The target is a type II toxin-antitoxin system RelE/ParE family toxin from Bacteroidota.

Target sequence: MDEYRFRVDFLEEAKEFLSEQNEKTRKKILYNIWKARSINDKELFKKLQDEIWEFRTKYSGAYYRLFAFWNKEDNTDTVVIATHGLIKKTDKIPLSEIEHAEKLRKKYFNDKKKKK

Starting nanobody, numbered sequentially along the chain: QVQLVESGGGVVQPGRSLRLSCAASGFTIEYSKMGWYRQAPGKQRELVASIRGVLSTINYADSVKGRFTISRDNSKNTMYLQMNSLKPEDTAVYYCAKLGKYSPDGSAKYWGQGTQVTVSS

Folding the sequences together gives this model.
């Protein structure tokens, strides 16, 4: 039985990022995301800035990030929405990437309003 | 496999226009960061314009703002560069590129073969 803290959905840019990774890297990233659903570990999933969170993977000398946000509007499921990915080269995440994630978050909620 | 094919280059007089096309295959242009670069003789290749993701976030080099327009047709998986008011200093080989997801510079991972644009009287 799968007991988990949240479900994860991927926006199209996040899916494209994962498809660009080789099979071993993609599997490691997805495994760590799955693990973060079971374990509250800041090395796997932590708040970055404002409403934006990050999934974290270190693999084969590279540092992978998937930016994400919480969708808490559903009353039955807690969902984390992964927006897009990044291979990190420095200690800091560029502000432009955080802004990109926030714009994708706003678009996500705007699209839900129009559907309702 | 990723492929990028440019077209639309040519020789034109100053003040005229050209439209470049970049047909992409092997990936979805709408979900990617794409750019036009140019390289003039004896110079480094430089980013001219970029367009990113489902939000269509656009950036231009200062030297082309107001004259060049980047766009795409996602149904054709094709990117365009409309170049108006061309100047001799716009003479270069123009490349379309799929930009990488690497921070901080997002350098290109895949390139087309290039198309020559020559602006002379």
């Amino acid at each position: 039985m799968d007991e988990y803290r949240f479900r994860v959905d991927f926006l199209e840019e996040a899916k494209e990022f994962l498809s660009e990774q080789n099979e071993k890297t993609r599997k490691k990233i997805l495994y760590n995301i799955w693990k973060a659903r079971s374990i509250n570990d800041k090395e796997l999933f932590k708040k970055l800035q404002d409403e934006i969170w990050e999934f974290r993977t270190k693999y084969s000398g590279a540092y992978y990030r998937l930016f994400a946000f919480w969708n808490k509007e559903d009353n039955t499921d807690t969902v984390v929405i992964a927006t897009h990915g990044l291979i990190k080269k420095t200690d800091k995440i560029p502000l432009s990437e955080i802004e990109h994630a926030e714009k994708l978050r706003k678009k996500y909620f705007n699209d839900k309003k129009k559907k309702k | 496999q990723v492929q990028l094919v440019e077209s639309g280059g040519g020789v034109v007089q100053p003040g005229r226009s050209l439209r470049l096309s970049c047909a992409a295959s092997g990936f979805t242009i709408e979900y990617s960061k794409m750019g036009w670069y140019r390289q003039a003789p004896g110079k480094q290749r430089e980013l001219v314009a970029s367009i990113r993701g489902v939000l269509s976030t656009i950036n231009y080099a200062d030297s082309v703002k107001g004259r060049f327009t980047i766009s795409r047709d996602n149904s054709k998986n094709t990117m365009y560069l409309q170049m108006n008011s061309l100047k001799p200093e716009d003479t270069a080989v123009y490349y379309c590129a799929k930009l990488g997801k690497y921070s901080p510079d997002g350098s290109a991972k895949y390139w087309g073969q290039g198309t020559q644009v020559t602006v002379s009287s």

All structures and effects on binding described here are computed predictions, not laboratory measurements.

Trial 1 puts lysine in place of Arg52, in the binder's CDR2, and predicted affinity falls. The change keeps the positive charge but trades a broad guanidinium group for a small amine. Neither version settles into a reliable position on the target, so contacts cannot explain the difference. The starting design remains the parent.

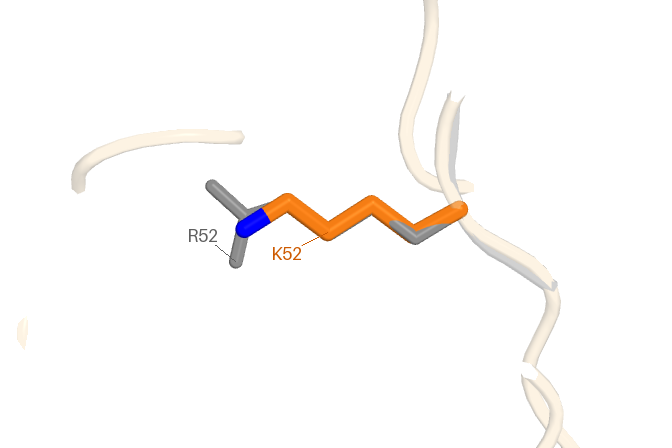
Lysine in place of Arg52, with the old binder overlaid on the new pose; close-ups show the old side chain in gray, the new in orange and any nearby target residues in blue. Here and below, any dashes link polar atoms that lie close in one sampled model; the discussion ignores those that don't recur across predictions.

Trial 2, valine in place of Tyr102 in CDR3, is predicted to be highly advantageous. The binder now adopts a well-defined pose, with Val102 against the target's Ile87 and Lys89. Valine is compact and favors an extended backbone, so it may suit the target strand carrying Ile87 better than a bulky ring does. This design becomes the parent.

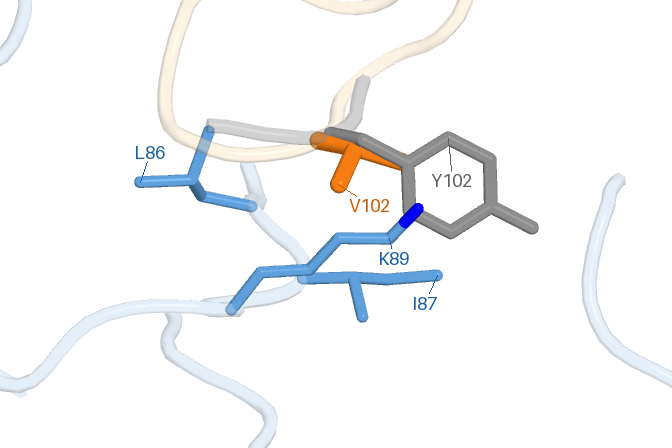
Valine in place of Tyr102, beside target residues Leu86, Ile87 and Lys89.

Trial 3 tries histidine in place of Val54 in CDR2, and predicted affinity falls steeply. In the parent, Val54 rests against target Lys107 while its backbone hydrogen-bonds to target Glu13. With histidine, no dependable pose emerges. The larger, more polar ring may not fit without pulling that backbone away, and valine stays.

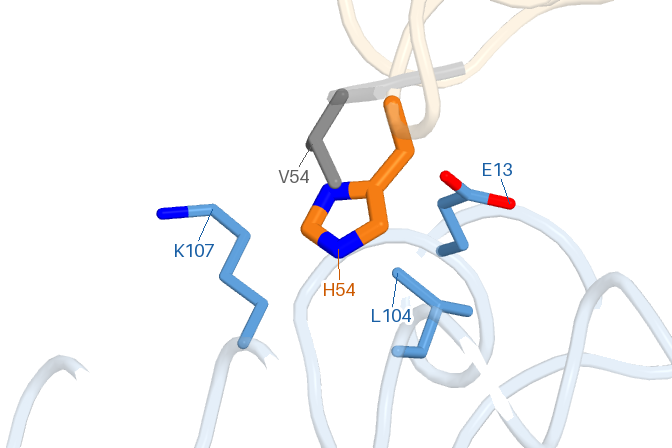
Histidine in place of Val54, overlaid on the parent's pose near target Glu13, Leu104 and Lys107.

In trial 4, serine in place of Tyr31 in CDR1 is predicted to be severely damaging. The tyrosine lies across Glu12, Glu13 and Glu16 on a target helix, whereas the serine variant cannot be placed reliably. Serine keeps a hydroxyl but is probably too small to cover this surface.

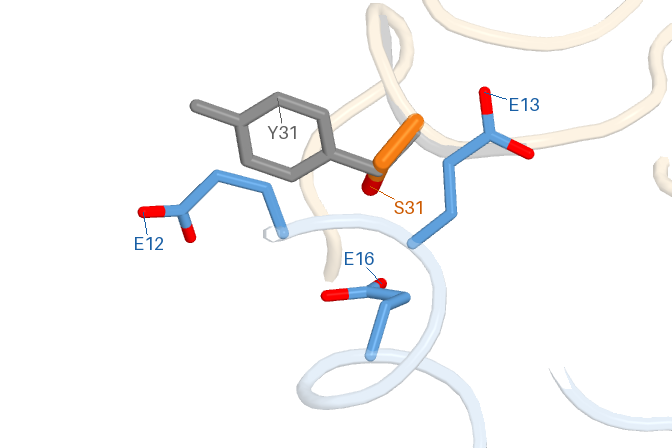
Serine in place of Tyr31, overlaid on the parent's pose near target Glu12, Glu13 and Glu16.

Trial 5 puts arginine in place of Tyr31, with a large fall in predicted affinity. A positive charge looks like a natural partner for the target glutamates that the tyrosine touches, yet the binding mode becomes uncertain. This suggests that the fit of the flat ring matters more here than opposite charge.

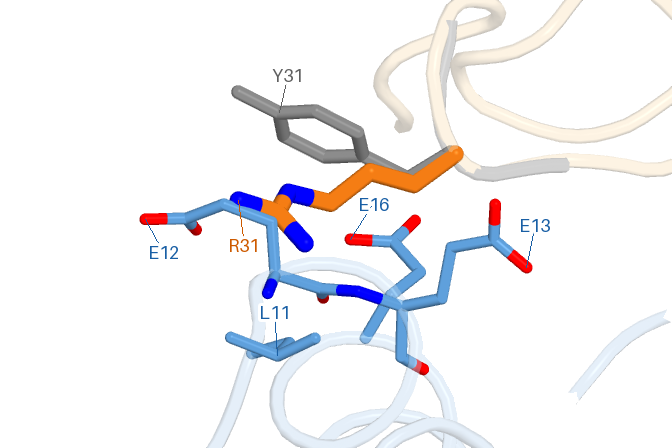
Arginine in place of Tyr31, overlaid on the parent's pose near target Leu11, Glu12, Glu13 and Glu16.

Trial 6, leucine in place of Arg52, is predicted to be very damaging. In the current parent, Arg52 forms a salt bridge with target Glu97 and leans against target His100. Leucine is shorter and uncharged, and the loss of that ion pair may be why the variant finds no clear pose.

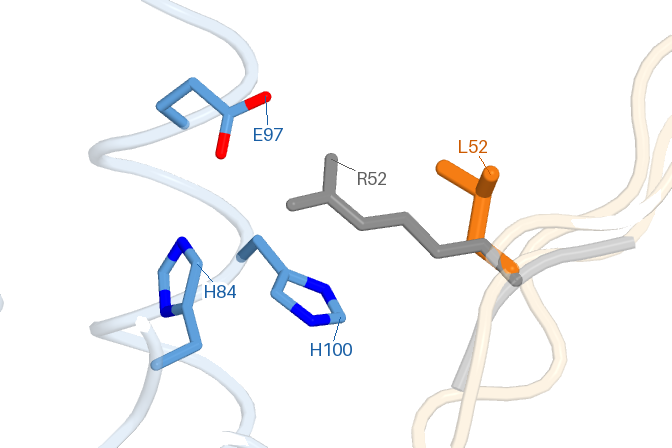
Leucine in place of Arg52, overlaid on the parent's pose near target His84, Glu97 and His100.

With threonine in place of Tyr31 in trial 7, predicted affinity falls sharply. The binder's placement is again unresolved. Threonine branches close to the backbone and, like serine, probably lacks the reach to replace the ring along target Glu12, Glu13 and Glu16.

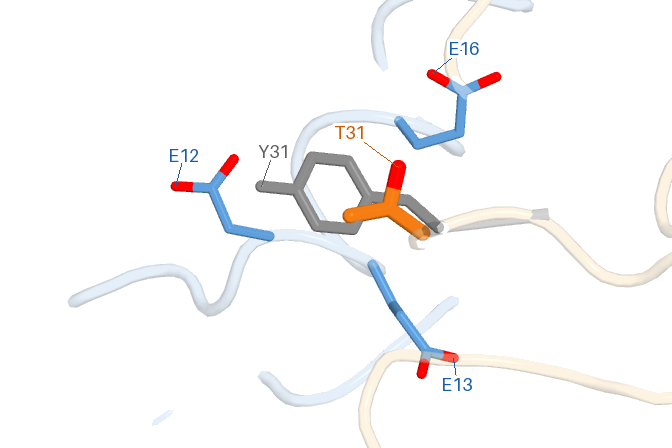
Threonine in place of Tyr31, with target Glu12, Glu13 and Glu16.

Trial 8 returns to lysine in place of Arg52, now alongside Val102, and the change is predicted to be strongly damaging. Lysine could in principle pair with target Glu97, but the pose is no longer dependable. Charge alone seems insufficient: arginine's longer reach and planar tip may let it engage the target's Glu97 and His100 together.

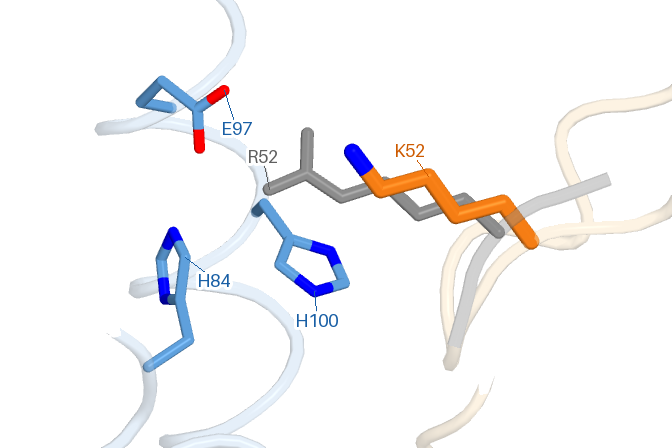
Lysine in place of Arg52, with target His84, Glu97 and His100.

Trial 9 introduces glutamate in place of Leu55 in CDR2, and predicted affinity falls far below the parent's. Leu55 nestles among Lys103, Leu104 and Lys107 on a target helix, while the variant has no settled position. Although the lysines might seem to invite an acid, their hydrocarbon stems probably join Leu104 in a nonpolar patch that suits a carboxylate poorly.

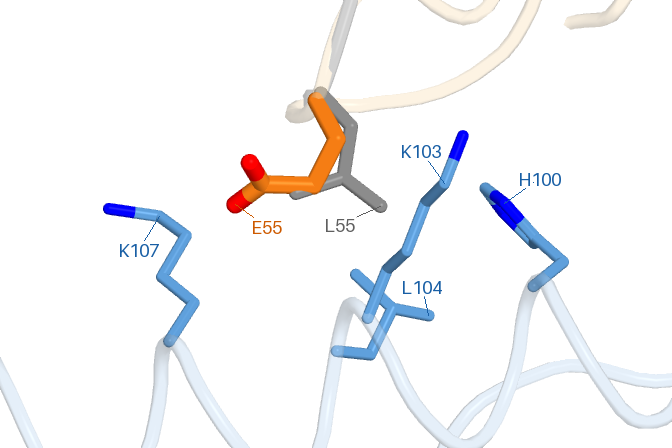
Glutamate in place of Leu55, with target His100, Lys103, Leu104 and Lys107.

In trial 10, lysine in place of Gly53 in CDR2 is predicted to be highly damaging. The glycine only grazes target Glu13, and adding a positive side chain near that acid leaves the complex poorly defined. There may be too little room, or the loop may need backbone angles that glycine adopts most easily.

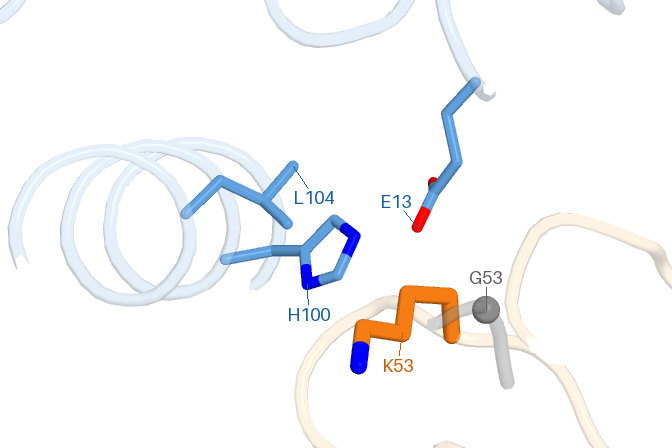
Lysine in place of Gly53, with target Glu13, His100 and Leu104.

Trial 11 puts methionine in place of Val102, and predicted affinity falls. Methionine touches target Ile87 and Lys89 just as valine does, so the contacts do not explain the loss. One possibility is that its flexible, unbranched chain supports the local backbone less well. The parent keeps valine.

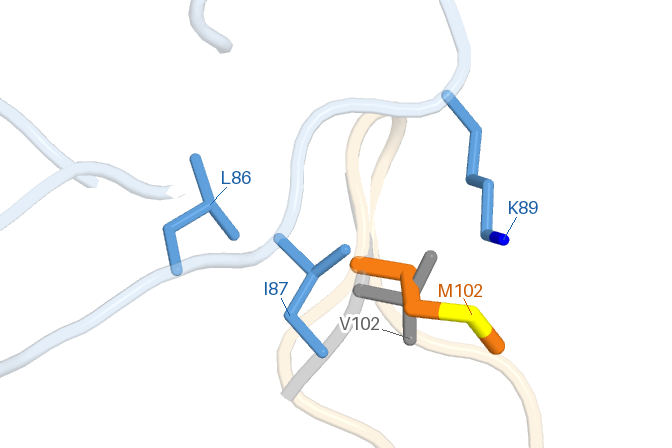
Methionine in place of Val102, with target Leu86, Ile87 and Lys89.

Trial 12, arginine in place of Ser103 in CDR3, is predicted to be severely damaging. Ser103 sits against target Leu86 and Pro94, and its backbone hydrogen-bonds to the backbone of target Ile87 and Lys89, much as neighboring strands pair. The arginine variant fails to dock convincingly. Such close pairing probably leaves little space for a long, charged side chain.

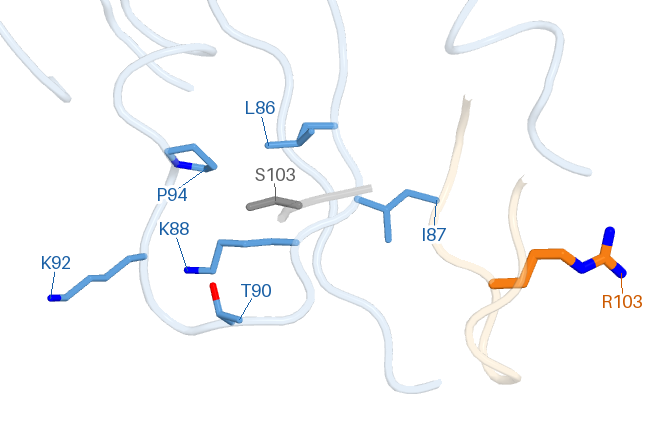
Arginine in place of Ser103, overlaid on the parent's pose near target Leu86, Ile87, Lys88 and Pro94.

With isoleucine in place of Gly53 in trial 13, predicted affinity falls steeply. The parent's light contact with target Glu13 gives way to an uncertain pose. A nonpolar side chain thus fares poorly where a charged one also did, which points toward crowding or loop geometry as the constraint.

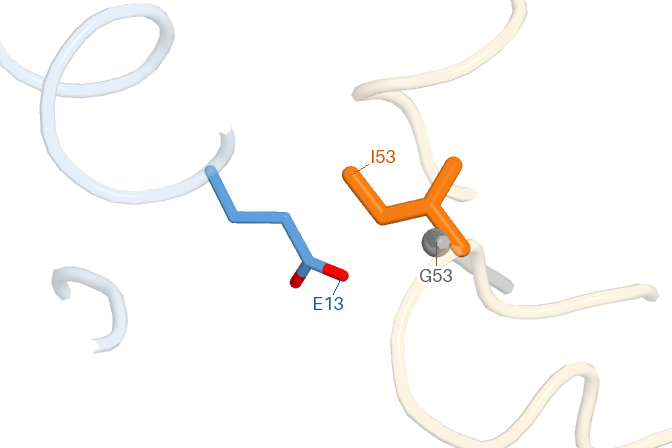
Isoleucine in place of Gly53, overlaid on the parent's pose near target Glu13.

Trial 14 tries lysine in place of Leu55, a change predicted to be very damaging. No reliable interface replaces the leucine's fit against target Lys103, Leu104 and Lys107. Repulsion from the target lysines may contribute, but since glutamate also does badly, the likelier shared cause is the loss of hydrophobic packing.

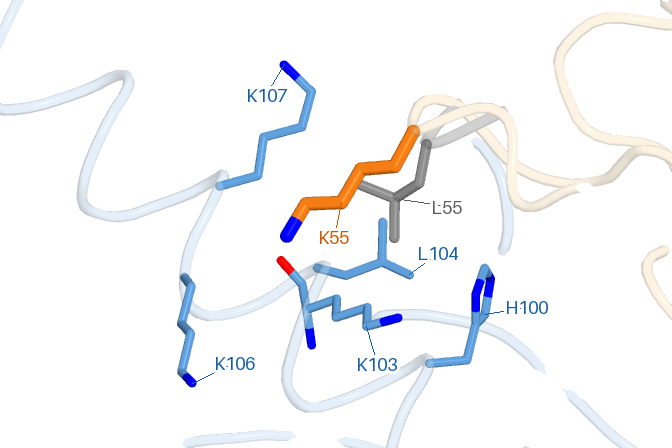
Lysine in place of Leu55, overlaid on the parent's pose near target Lys103, Leu104 and Lys107.

In trial 15, tryptophan in place of Val102 brings a large fall in predicted affinity. Where valine fits against target Ile87 and Lys89, tryptophan leaves the binder without a clear position, as the original tyrosine did. The series suggests a size limit: valine does best, methionine holds the pose at a cost, and the aromatic rings seem too bulky.

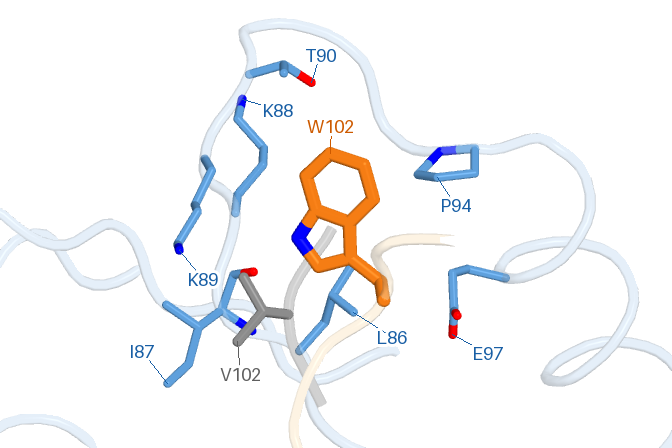
Tryptophan in place of Val102, overlaid on the parent's pose near target Leu86, Ile87, Lys88 and Lys89.

Trial 16 puts asparagine in place of Ser32 in CDR1, and predicted affinity rises. Serine only brushes target Glu16, whereas asparagine both rests against it and hydrogen-bonds to it. The extra length probably brings an amide donor within reach of the glutamate. Asn32 joins Val102 in the new parent.

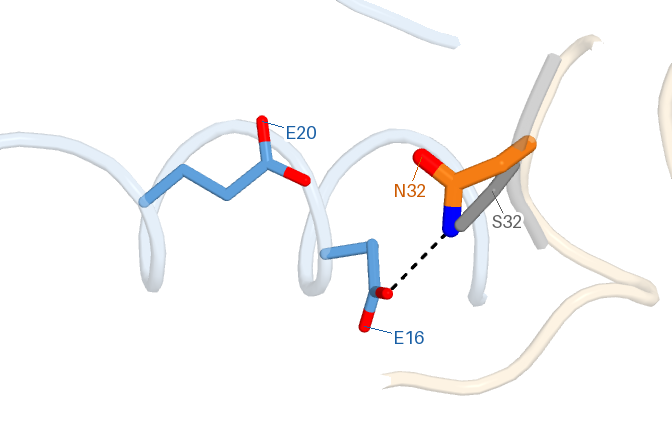
Asparagine in place of Ser32, with target Glu16 and Glu20.

Trial 17, phenylalanine in place of Tyr31, is predicted to be strongly damaging. Only the hydroxyl is removed, yet the pose becomes unreliable. Tyrosine's contacts with target Glu12, Glu13 and Glu16 include no evident hydrogen bond, so they do not account for a loss this large. The polar tip may make the ring more compatible with its acidic surroundings.

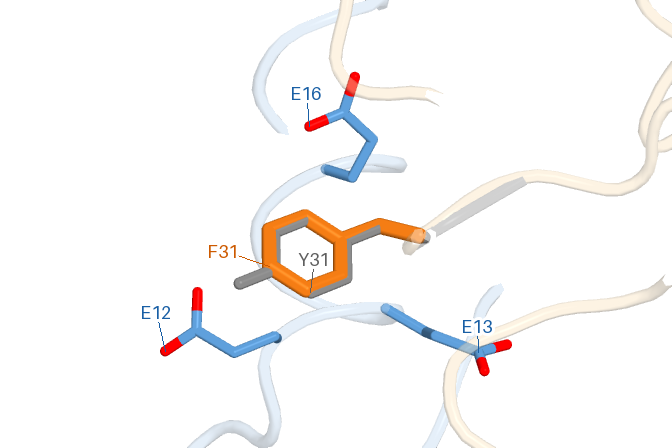
Phenylalanine in place of Tyr31, with target Glu12, Glu13 and Glu16.

In trial 18, proline in place of Gly100 in CDR3 is predicted to be advantageous. Neither residue touches the target consistently, but the binder's Pro104 gains contact with target Lys89. Proline restricts the backbone and may hold the loop in a shape suited to the target strand. Pro100 is carried forward into the parent.

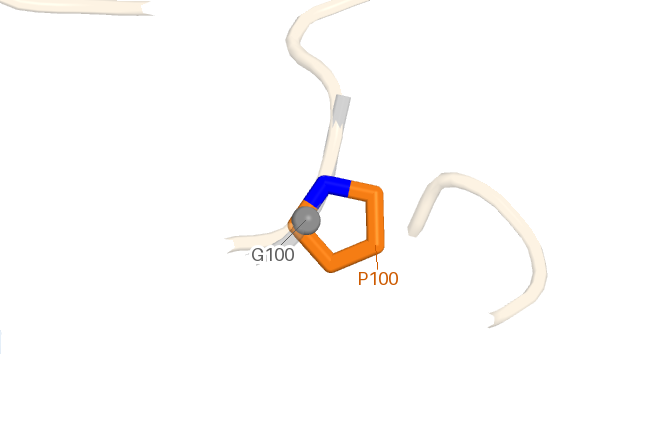
Proline in place of Gly100, with no target residue near enough to be drawn.

Trial 19 puts phenylalanine in place of Arg52, and predicted affinity falls sharply. A ring might lie against target His100, but it cannot form the salt bridge with target Glu97, and the variant has no well-defined pose. Together with lysine and leucine, it suggests that this site needs both the charge and the shape of arginine.

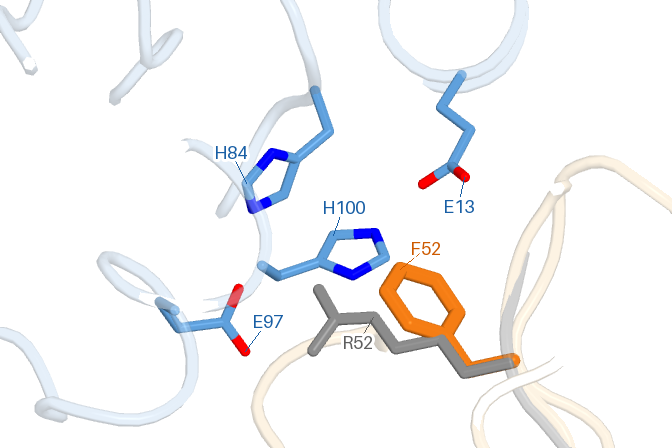
Phenylalanine in place of Arg52, overlaid on the parent's pose near target Glu13, His84, Glu97 and His100.

The best design is that of trial 18, with asparagine in place of Ser32, proline in place of Gly100 and valine in place of Tyr102. Its interface is modelled with confidence, and it is predicted to bind far better than the starting nanobody.

Final sequence: QVQLVESGGGVVQPGRSLRLSCAASGFTIEYNKMGWYRQAPGKQRELVASIRGVLSTINYADSVKGRFTISRDNSKNTMYLQMNSLKPEDTAVYYCAKLPKVSPDGSAKYWGQGTQVTVSS

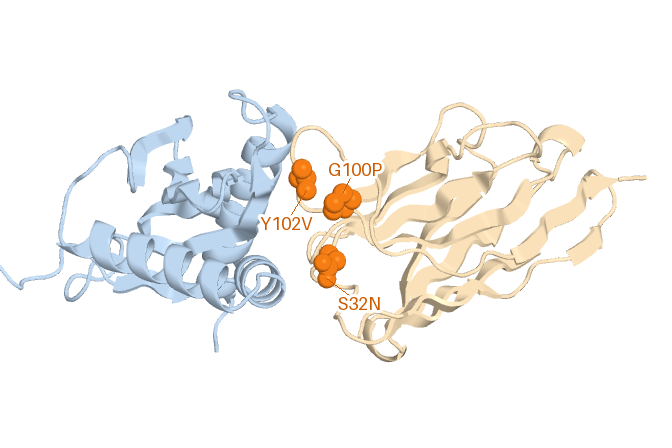
The final complex, with the target in pale blue, the binder in pale orange and the side chains that differ from the start as orange spheres.

The predictions favor a binder whose CDR3 pairs with the target's backbone. Binder Lys101 and Ser103 make main-chain hydrogen bonds to target Ile87, and Ser103 extends the pairing to target Lys89. This stretch does best with proline at 100, compact valine at 102 and small serine at 103. In the final model, Val102 rests on target Lys89, and Pro104 on target Lys89 and Thr90. Binder Lys98 and Lys101 also form salt bridges with target Glu20, and Lys101 lies against target Phe17, although neither lysine is varied in these trials.

On the target's helices, the predictions favor tyrosine at 31, hydroxyl included, across Glu12, Glu13 and Glu16. Asparagine is preferred at 32, where it joins the backbone of binder Thr28 in hydrogen-bonding to target Glu16. CDR2 does best with arginine at 52 for target Glu97 and His100, glycine at 53, valine at 54 with its backbone bonded to target Glu13, and hydrophobic leucine at 55 against target Lys103, Leu104 and Lys107.

The predictions disfavor aromatic bulk at binder position 102, the larger side chains tried at 53, 54 and 103, and even conservative replacements of Tyr31 or Arg52. They also argue against giving up a well-packed side chain at 31 or 55 merely to match a nearby charge on the target.